The starting design was an 87-residue minibinder that rested its second and third helices against a PilZ domain-containing protein from Paenibacillaceae.

Target: MINTRRTEPFRYSLNPPIAASLEIVSIDGQALPLKPAQIELIDISKSGCRVRTELNLHASSHVIRVLLHVRLSDENRTFSGEIRWQRELEPPNHHYGLHLELNDEEKEALNVELRGMAASRRIIVK

Starting binder: DEEGKSIEELLEKLKEQIKKLGKESSEEGVKIFFKNLKAIAKKVSKEEDDKKYFKAIQLIVALLSAAKEKNFEKMEKLYEELKKVLQ

Co-folded model of the target and the binder:
């Protein structure tokens, strides 16, 4: 295994937050026919992100799988993922930490896009 | 076919299924509960009022949690709240 510090994920703060759509795929293995919720993407890395919404999903009690639909720069992207945590911040808002399921190629493509956005001063590296 | 049923009819079916589960819980009864709840979610997804929609979804998710805990008393309370939101 090659040990390199460049494999550590950088997390990019999005200021202002980017409007996105969160689709709930399943809750505890049960597919529900819910329409996508409009949410705000607060920060993102190649392995995870943080979103903000007034929707309370009670995520500490469930395994919730999602699709995140977002346009970071020029392309619409869809990320498959799972909610990892929920915090009540800035009431009535809830923040959700998502794990994003990306293979190595997809992670690199996302990293390149985020670095490009940071270079153009559209986002802030944390 | 649930497509032609009103939200009131679907809510009554859900109420009856919660009662049945409270008397005798079974895997088949839980599957019927999820089916009834999914039909309600489908109707709710047509709601144009986002505040009403978010409130209904929060109650639907809470019903799933209560069913997982087998807390039938809580399921009945959540059902009544859901009925209030959807009427």
């Amino acid at each position: 295994m090659i040990n390199t510090r460049r494999t550590e994920p950088f997390r990019y703060s999005l200021n202002p937050p980017i409007a996105a759509s969160l689709e709930i795929v399943s809750i505890d293995g049960q597919a529900l026919p819910l329409k996508p919720a409009q949410i705000e993407l607060i920060d993102i890395s190649k392995s995870g992100c943080r979103v903000r919404t007034e929707l309370n999903l009670h995520a500490s009690s469930h395994v919730i799988r999602v699709l995140l639909h977002v346009r970071l720069s020029d392309e619409n992207r869809t990320f498959s993922g799972e909610i990892r945590w929920q915090r009540e911040l800035e009431p009535p808002n809830h923040h959700y930490g998502l794990h994003l399921e990306l293979n190595d190629e997809e992670k690199e493509a996302l990293n390149v896009e985020l670095r490009g956005m940071a270079a153009s001063r559209r986002i802030i590296v944390k | 076919d649930e497509e032609g049923k009103s939200i009131e009819e679907l809510l009554e079916k859900l109420k009856e299924q919660i009662k049945k589960l409270g008397k005798e819980s079974s895997e088949e009864g839980v599957k019927i509960f999820f089916k009834n709840l999914k039909a309600i979610a489908k109707k709710v997804s047509k709601e144009e009022d986002d505040k009403k929609y978010f409130k209904a979804i929060q109650l639907i998710v809470a019903l799933l949690s209560a069913a997982k805990e087998k807390n039938f008393e809580k399921m009945e309370k959540l059902y009544e709240e859901l009925k209030k939101v959807l009427q």

Helix 2 lay along the target loop running from Gln30 to Lys35. Helix 3 also reached that loop, met target Ile27 and Leu55 to Leu57, and formed a salt bridge from its Lys68 to target Asp28. All structures and binding effects here were model predictions, and experiments might show otherwise.

Each variant was built on the incumbent, the best design up to that point. Mutated positions always belong to the binder.

## Variant 1

Glutamate went in place of Leu64, which rested on target Ile27, and lysine in place of Ser65, which grazed target Ser61 and His62. With these introduced, predicted binding was far looser, and no reliable pose emerged. Charges beside a partly hydrophobic surface may have been costly, but neither mutation was tested alone.

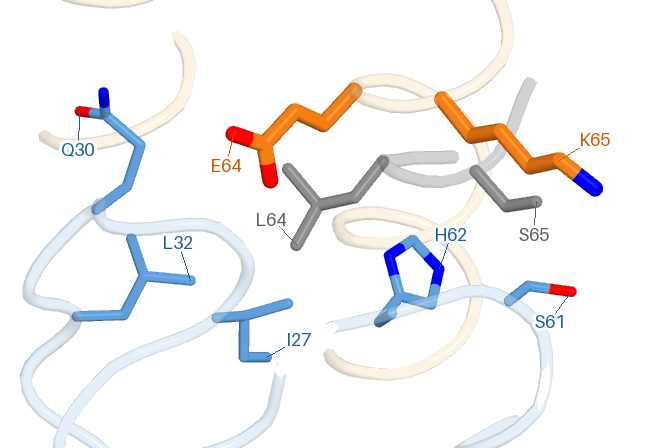
Glutamate for Leu64 and lysine for Ser65 near target Ile27, Ser61 and His62, with old side chains gray, new ones orange and target residues blue. Each close-up shows one of several predicted models, with close polar atoms joined by dashes; some don't hold up in repeat predictions, and the text doesn't count them.

## Variant 2

Phenylalanine went in place of Glu47, whose backbone hydrogen-bonded to target Lys35. This binder was a comparable predicted hit to the incumbent and was not kept. The bond survived, as a backbone contact can, and binder Asp50 gained a salt bridge to the same lysine.

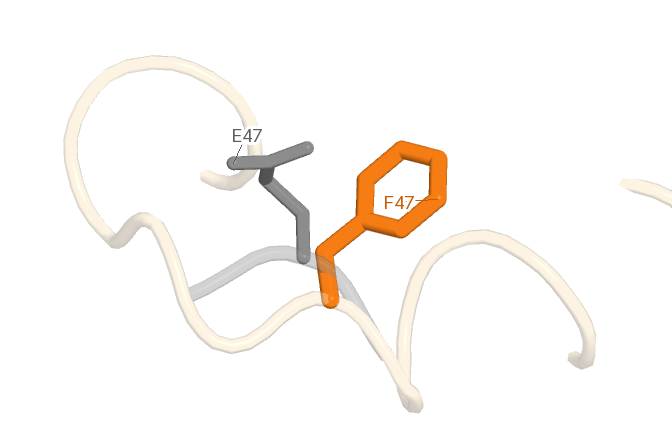
Phenylalanine for Glu47, with no target residue close enough to draw.

## Variant 3

Isoleucine went in place of Lys38, which hydrogen-bonded to target Gln30 and touched Pro33, and glycine in place of Leu64, which lay against target Ile27. The modelled interaction was strengthened, and this variant became the incumbent.

Ile38 packed against target Gln30, while Gly64 only brushed target His62. Binder Asp50 paired with target Lys35 and binder Gln58 reached target Leu55, although helix 2 lost some contacts. The binder may have settled differently, but the credit could not be divided between the mutations.

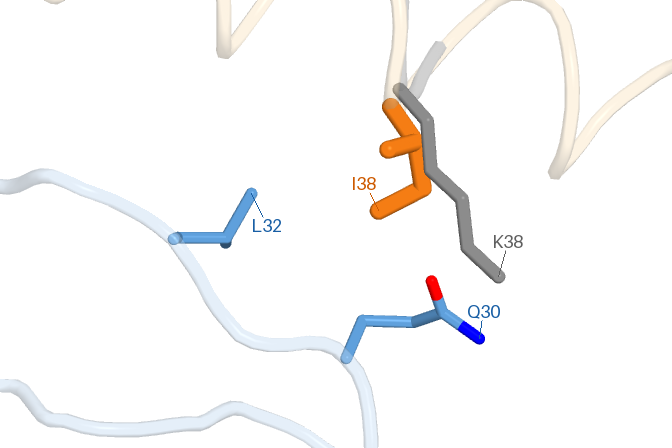
Isoleucine for Lys38 near target Gln30 and Leu32, with the old binder laid onto the new pose.

## Variant 4

Aspartate went in place of Tyr53, which packed against target Leu34 and Lys35 and hydrogen-bonded to the latter's backbone. Predicted binding became far looser, with no dependable pose. A short carboxylate probably could supply neither the ring's surface nor the hydroxyl's reach.

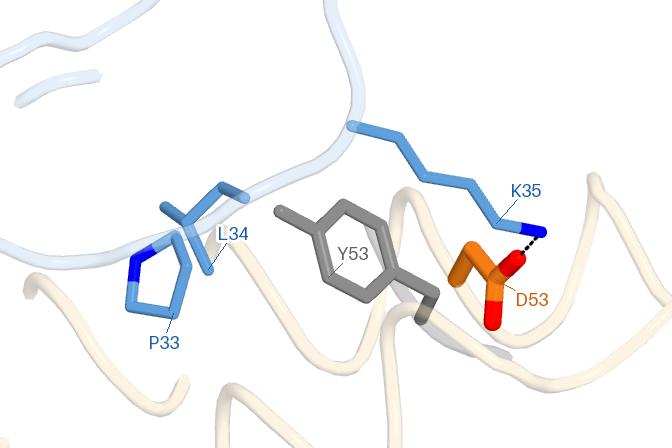
Aspartate for Tyr53 near target Pro33, Leu34 and Lys35.

## Variant 5

Serine went in place of Ala62, which sat against target His58. The resulting binder was a far weaker predicted hit than the incumbent. Ser62 hydrogen-bonded to that histidine, while binder Gln58 shifted from target Leu55 to Asn56. Burying a hydroxyl may have cost more than the bond repaid, though the contacts did not explain so large a drop.

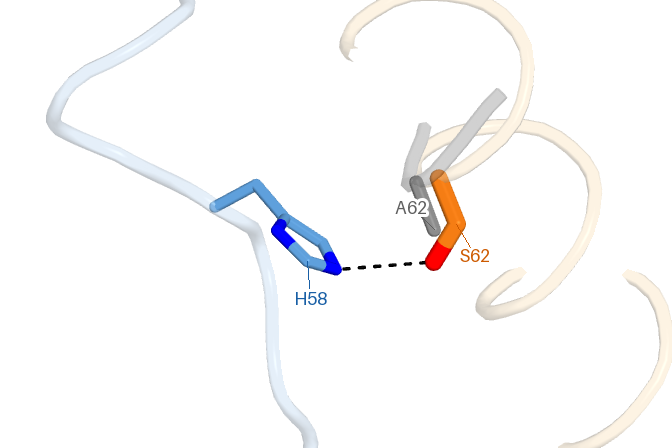
Serine for Ala62 beside target His58.

## Variant 6

Glutamate went in place of Gln58, which touched target Leu55 and hydrogen-bonded to the backbone of target Asn56. The predicted interaction was strengthened, making this the new incumbent.

Glu58 kept both contacts and also packed against Asn56. Binder Ala41 reached target Leu32, while binder Ser45 left target Pro33. Glutamate has the same reach as glutamine, and its charge may have made it a better acceptor for a backbone amide.

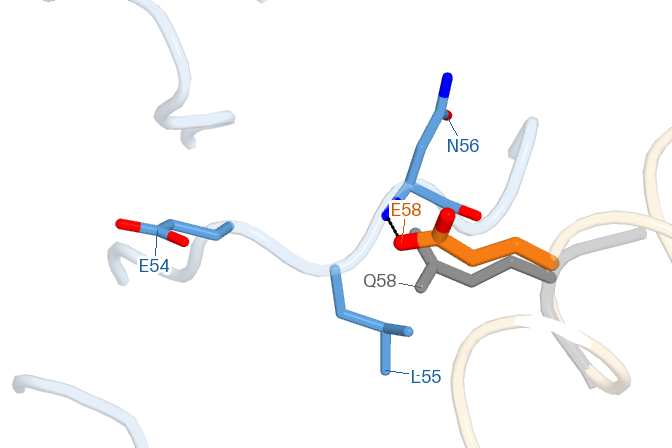
Glutamate for Gln58 near target Glu54, Leu55 and Asn56.

## Variant 7

Leucine went in place of Glu2, a loop residue with no lasting target contact. Predicted binding held steady, and the incumbent stayed. Leu2 did not engage the target either.

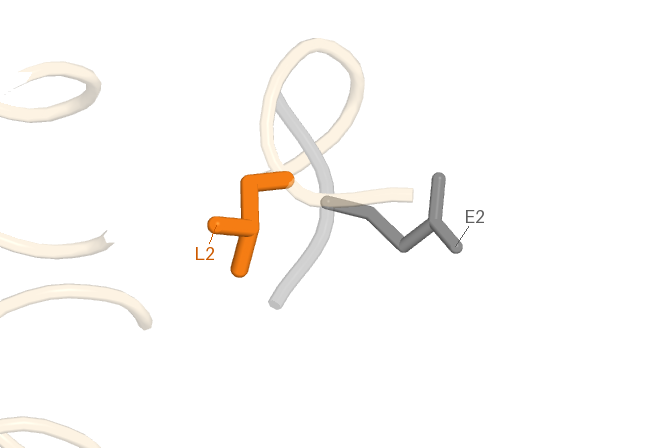
Leucine for Glu2, with no target residue near enough to show.

## Variant 8

Threonine went in place of Glu58, which held target Leu55 and Asn56, and glutamine in place of Ser65, which hydrogen-bonded to target Ser61. This binder was a far weaker predicted hit and could not be placed with confidence. Threonine may have been too short or glutamine too long, and the pairing left both possibilities open.

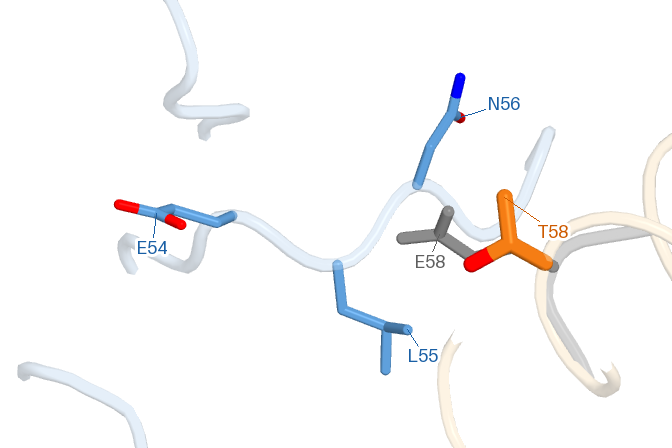
Threonine for Glu58 near target Glu54, Leu55 and Asn56, with the variant laid onto the earlier design's pose.

## Variant 9

Glutamine went in place of Lys31, which had no stable target contact, and lysine in place of Glu48, which skimmed target Lys35. The modelled interaction was preserved, and neither mutation was kept. Gln31 stayed clear of the target, and Lys48 probably met Lys35 too lightly for the reversed charge to matter.

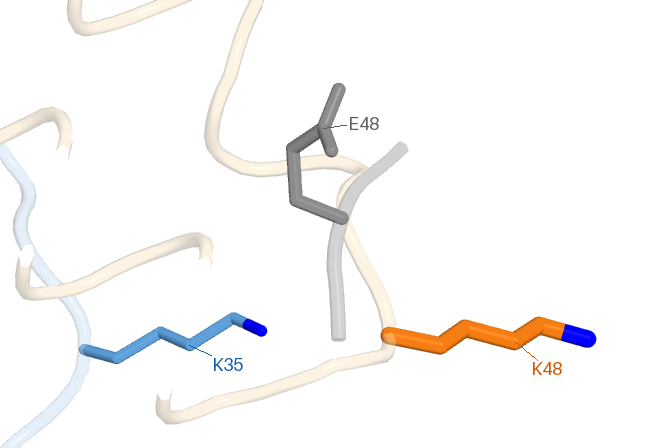
Lysine for Glu48 near target Lys35, with the old binder laid onto the new pose.

## Variant 10

Leucine went in place of Phe54, which packed against target Lys35, Ala37 and Leu55. Predicted binding was far looser, and no trustworthy pose remained. Hydrophobicity alone seemed insufficient here, perhaps because only the broad ring could bridge these two stretches of the target.

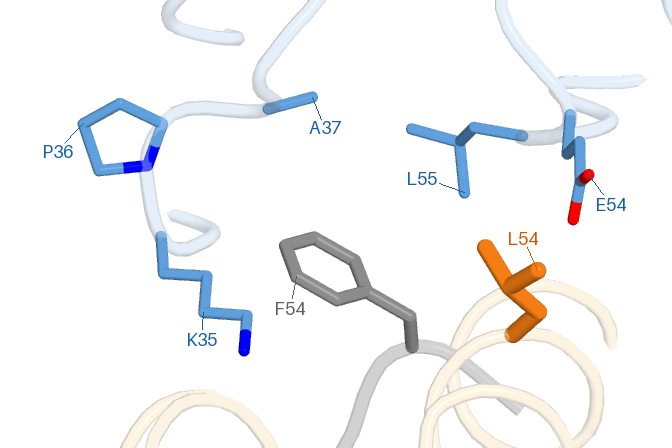
Leucine for Phe54 among target Lys35, Pro36, Ala37 and Leu55.

## Variant 11

Tryptophan went in place of Ala41, which touched target Leu32. This binder was a weaker predicted hit than the incumbent. Trp41 kept that contact and added target Ile27, so the loss was not evident from the contacts. The bulky ring may have crowded a spot better suited to a methyl group.

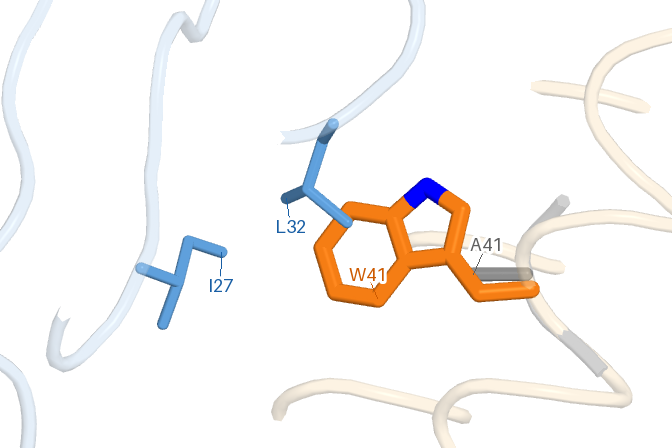
Tryptophan for Ala41 near target Ile27 and Leu32.

## Variant 12

Tryptophan went in place of Tyr53, which lay on target Leu34 and Lys35 and bonded to the Lys35 backbone, and leucine in place of Ser65, the hydrogen-bond partner of target Ser61. The predicted interaction was greatly weakened.

The pose shifted. Trp53 lay on target Lys35 and Ala37, Leu65 lay on target Ser61 and His62, and binder Glu58 lost target Leu55. Both original side chains' hydrogen bonds were gone, so either mutation could have been responsible.

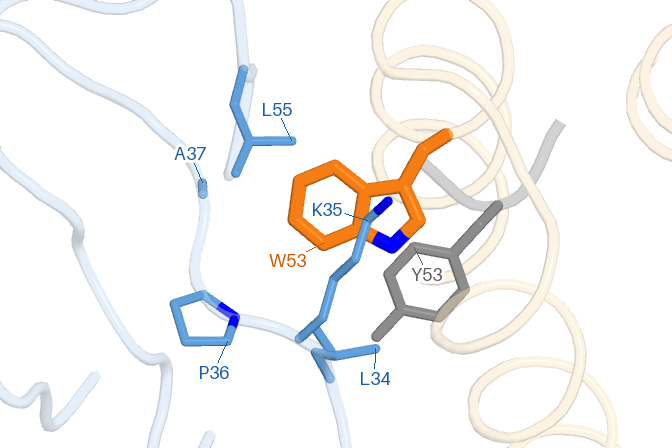
Tryptophan for Tyr53 near target Leu34, Lys35 and Ala37.

## Variant 13

Threonine went in place of Ser26, a loop residue without consistent target contact. Predicted binding was steady, and the incumbent remained. Thr26 likewise stayed off the interface.

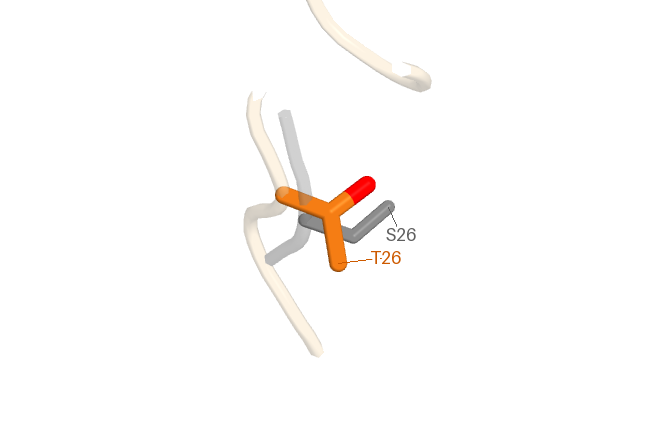
Threonine for Ser26, with no target residue within drawing range.

## Variant 14

Aspartate went in place of Glu58, which packed on target Leu55 and Asn56 and bonded to the Asn56 backbone. This binder was a far weaker predicted hit.

Asp58 still touched Asn56 but lost Leu55 and the backbone bond, hydrogen-bonding to target His58 instead. Binder Phe54 also came away from target Lys35 and Ala37. With the charge unchanged, the shorter reach was the likely cause.

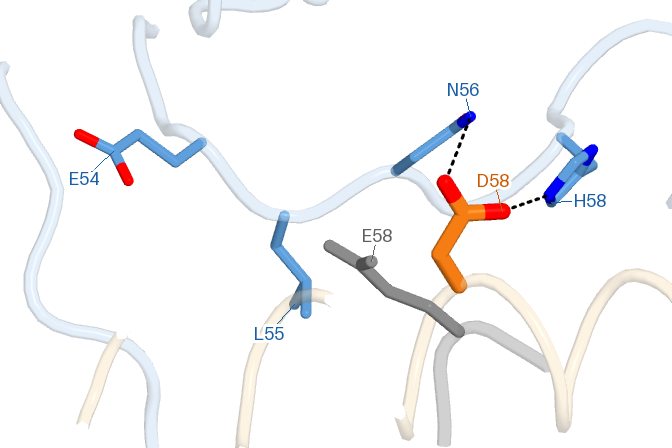
Aspartate for Glu58 near target Leu55, Asn56 and His58.

## Variant 15

Phenylalanine went in place of Val61, which rested on target Leu57 and His58 and hydrogen-bonded through its backbone to target His62. The modelled interaction was strengthened, and this variant took over as incumbent.

Phe61 kept the backbone bond and nestled among target Ile24, Ile27, Leu32, Leu34, Leu57 and Ile64. The ring apparently filled a hydrophobic pocket that valine had only bordered.

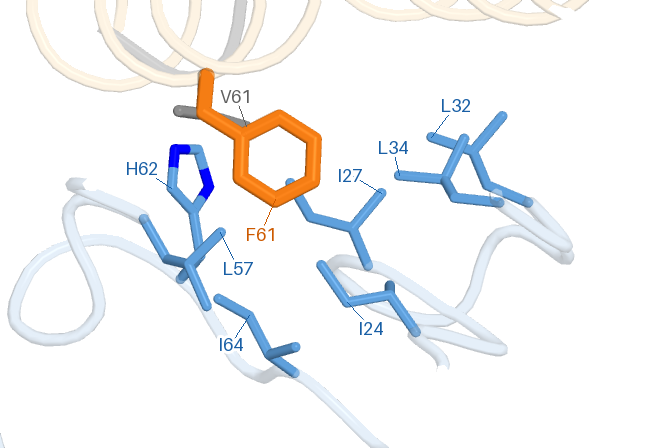
Phenylalanine for Val61 among target Ile24, Ile27, Leu32, Leu34, Leu57 and Ile64.

## Variant 16

Threonine went in place of Ser65, which touched target His58 and hydrogen-bonded to target Ser61. Predicted binding stayed level, so serine was retained. Thr65 packed on target Ser61 and bonded to target His62, suggesting that a small hydroxyl side chain could use either partner.

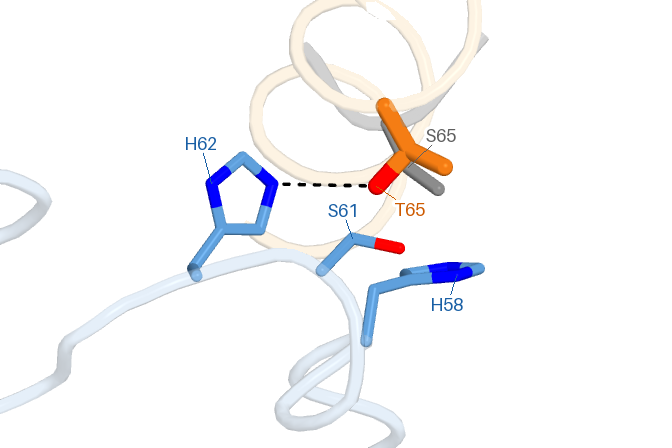
Threonine for Ser65 near target His58, Ser61 and His62.

## Variant 17

Glutamine went in place of Phe61, which occupied the target's leucine- and isoleucine-lined pocket. This binder was a weaker predicted hit than the incumbent.

Gln61 gained a hydrogen bond to the backbone of target Leu57 but lost target Ile24, Leu32, Leu34 and Ile64. Binder Phe34 also lost its hold on target Ile27, Asp28 and Gln30. The polar bond probably could not make up for the lost packing.

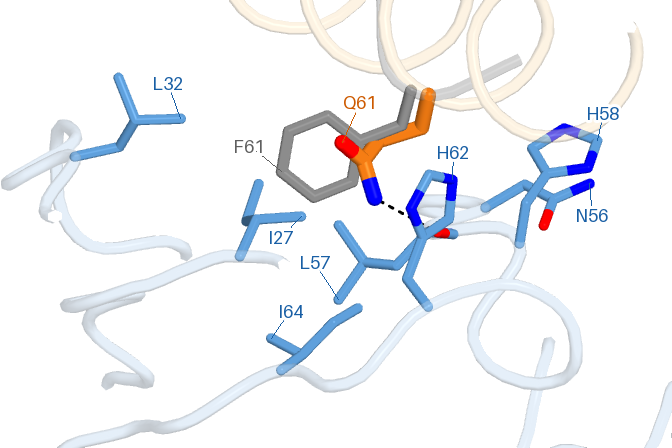
Glutamine for Phe61 near target Ile27, Leu57, His58 and His62.

## Variant 18

Aspartate went in place of Glu48, which was in marginal contact with target Lys35. The predicted interaction was preserved, and the incumbent stood. Asp48 was just as peripheral, consistent with the earlier tolerance of lysine here.

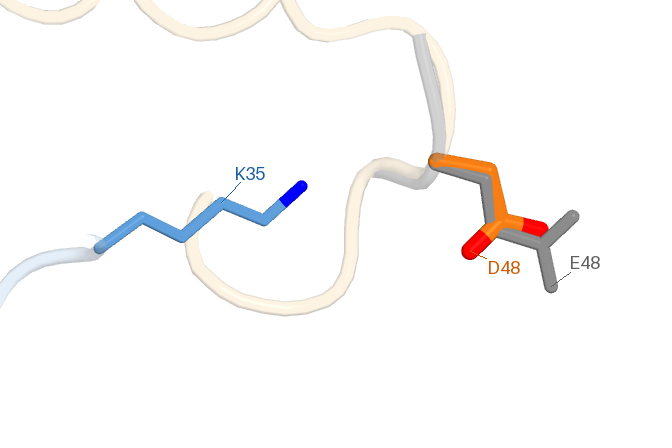
Aspartate for Glu48 near target Lys35.

## The resulting design

The best design was variant 15, which carried Ile38, Glu58, Phe61 and Gly64. It was predicted to bind far better than the start, with a confidently modelled interface.

Final binder: DEEGKSIEELLEKLKEQIKKLGKESSEEGVKIFFKNLIAIAKKVSKEEDDKKYFKAIELIFALGSAAKEKNFEKMEKLYEELKKVLQ

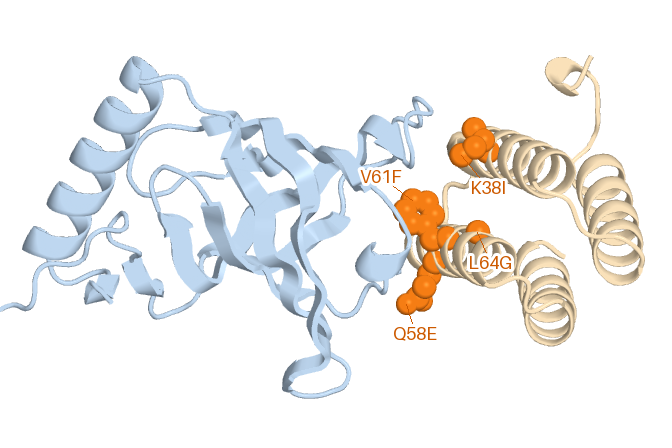
The whole final complex, with the target pale blue, the binder pale orange and side chains that differ from the start as orange spheres.

## What the predictions favored

The predictions favored an interface carried by helix 3. Binder position 61 did best with a large hydrophobic ring in the pocket around target Ile27, Leu34 and Leu57. Binder Phe54 bridged target Lys35, Ala37 and Leu55, and binder Tyr53 supplied both packing and a bond to the target Lys35 backbone. Position 58 favored glutamate, long enough to lie on target Leu55 and reach the Asn56 backbone.

Small residues suited the binder positions nearby: alanine at 41 and 62, and serine or threonine at 65. Ile38 and Gly64 were favored as a pair. Binder Phe34 covered target Ile27, Asp28 and Gln30, while binder Asp50 and Lys68 formed salt bridges to target Lys35 and Asp28, though none of these binder residues was mutated. The changes tried at 2, 26, 31, 47 and 48 made little difference.

The predictions argued against shrinking binder residues 53, 54 or 58, making 61 or 62 polar, and adding bulk at 41. Longer side chains at 65 were suspect, but appeared only alongside other mutations.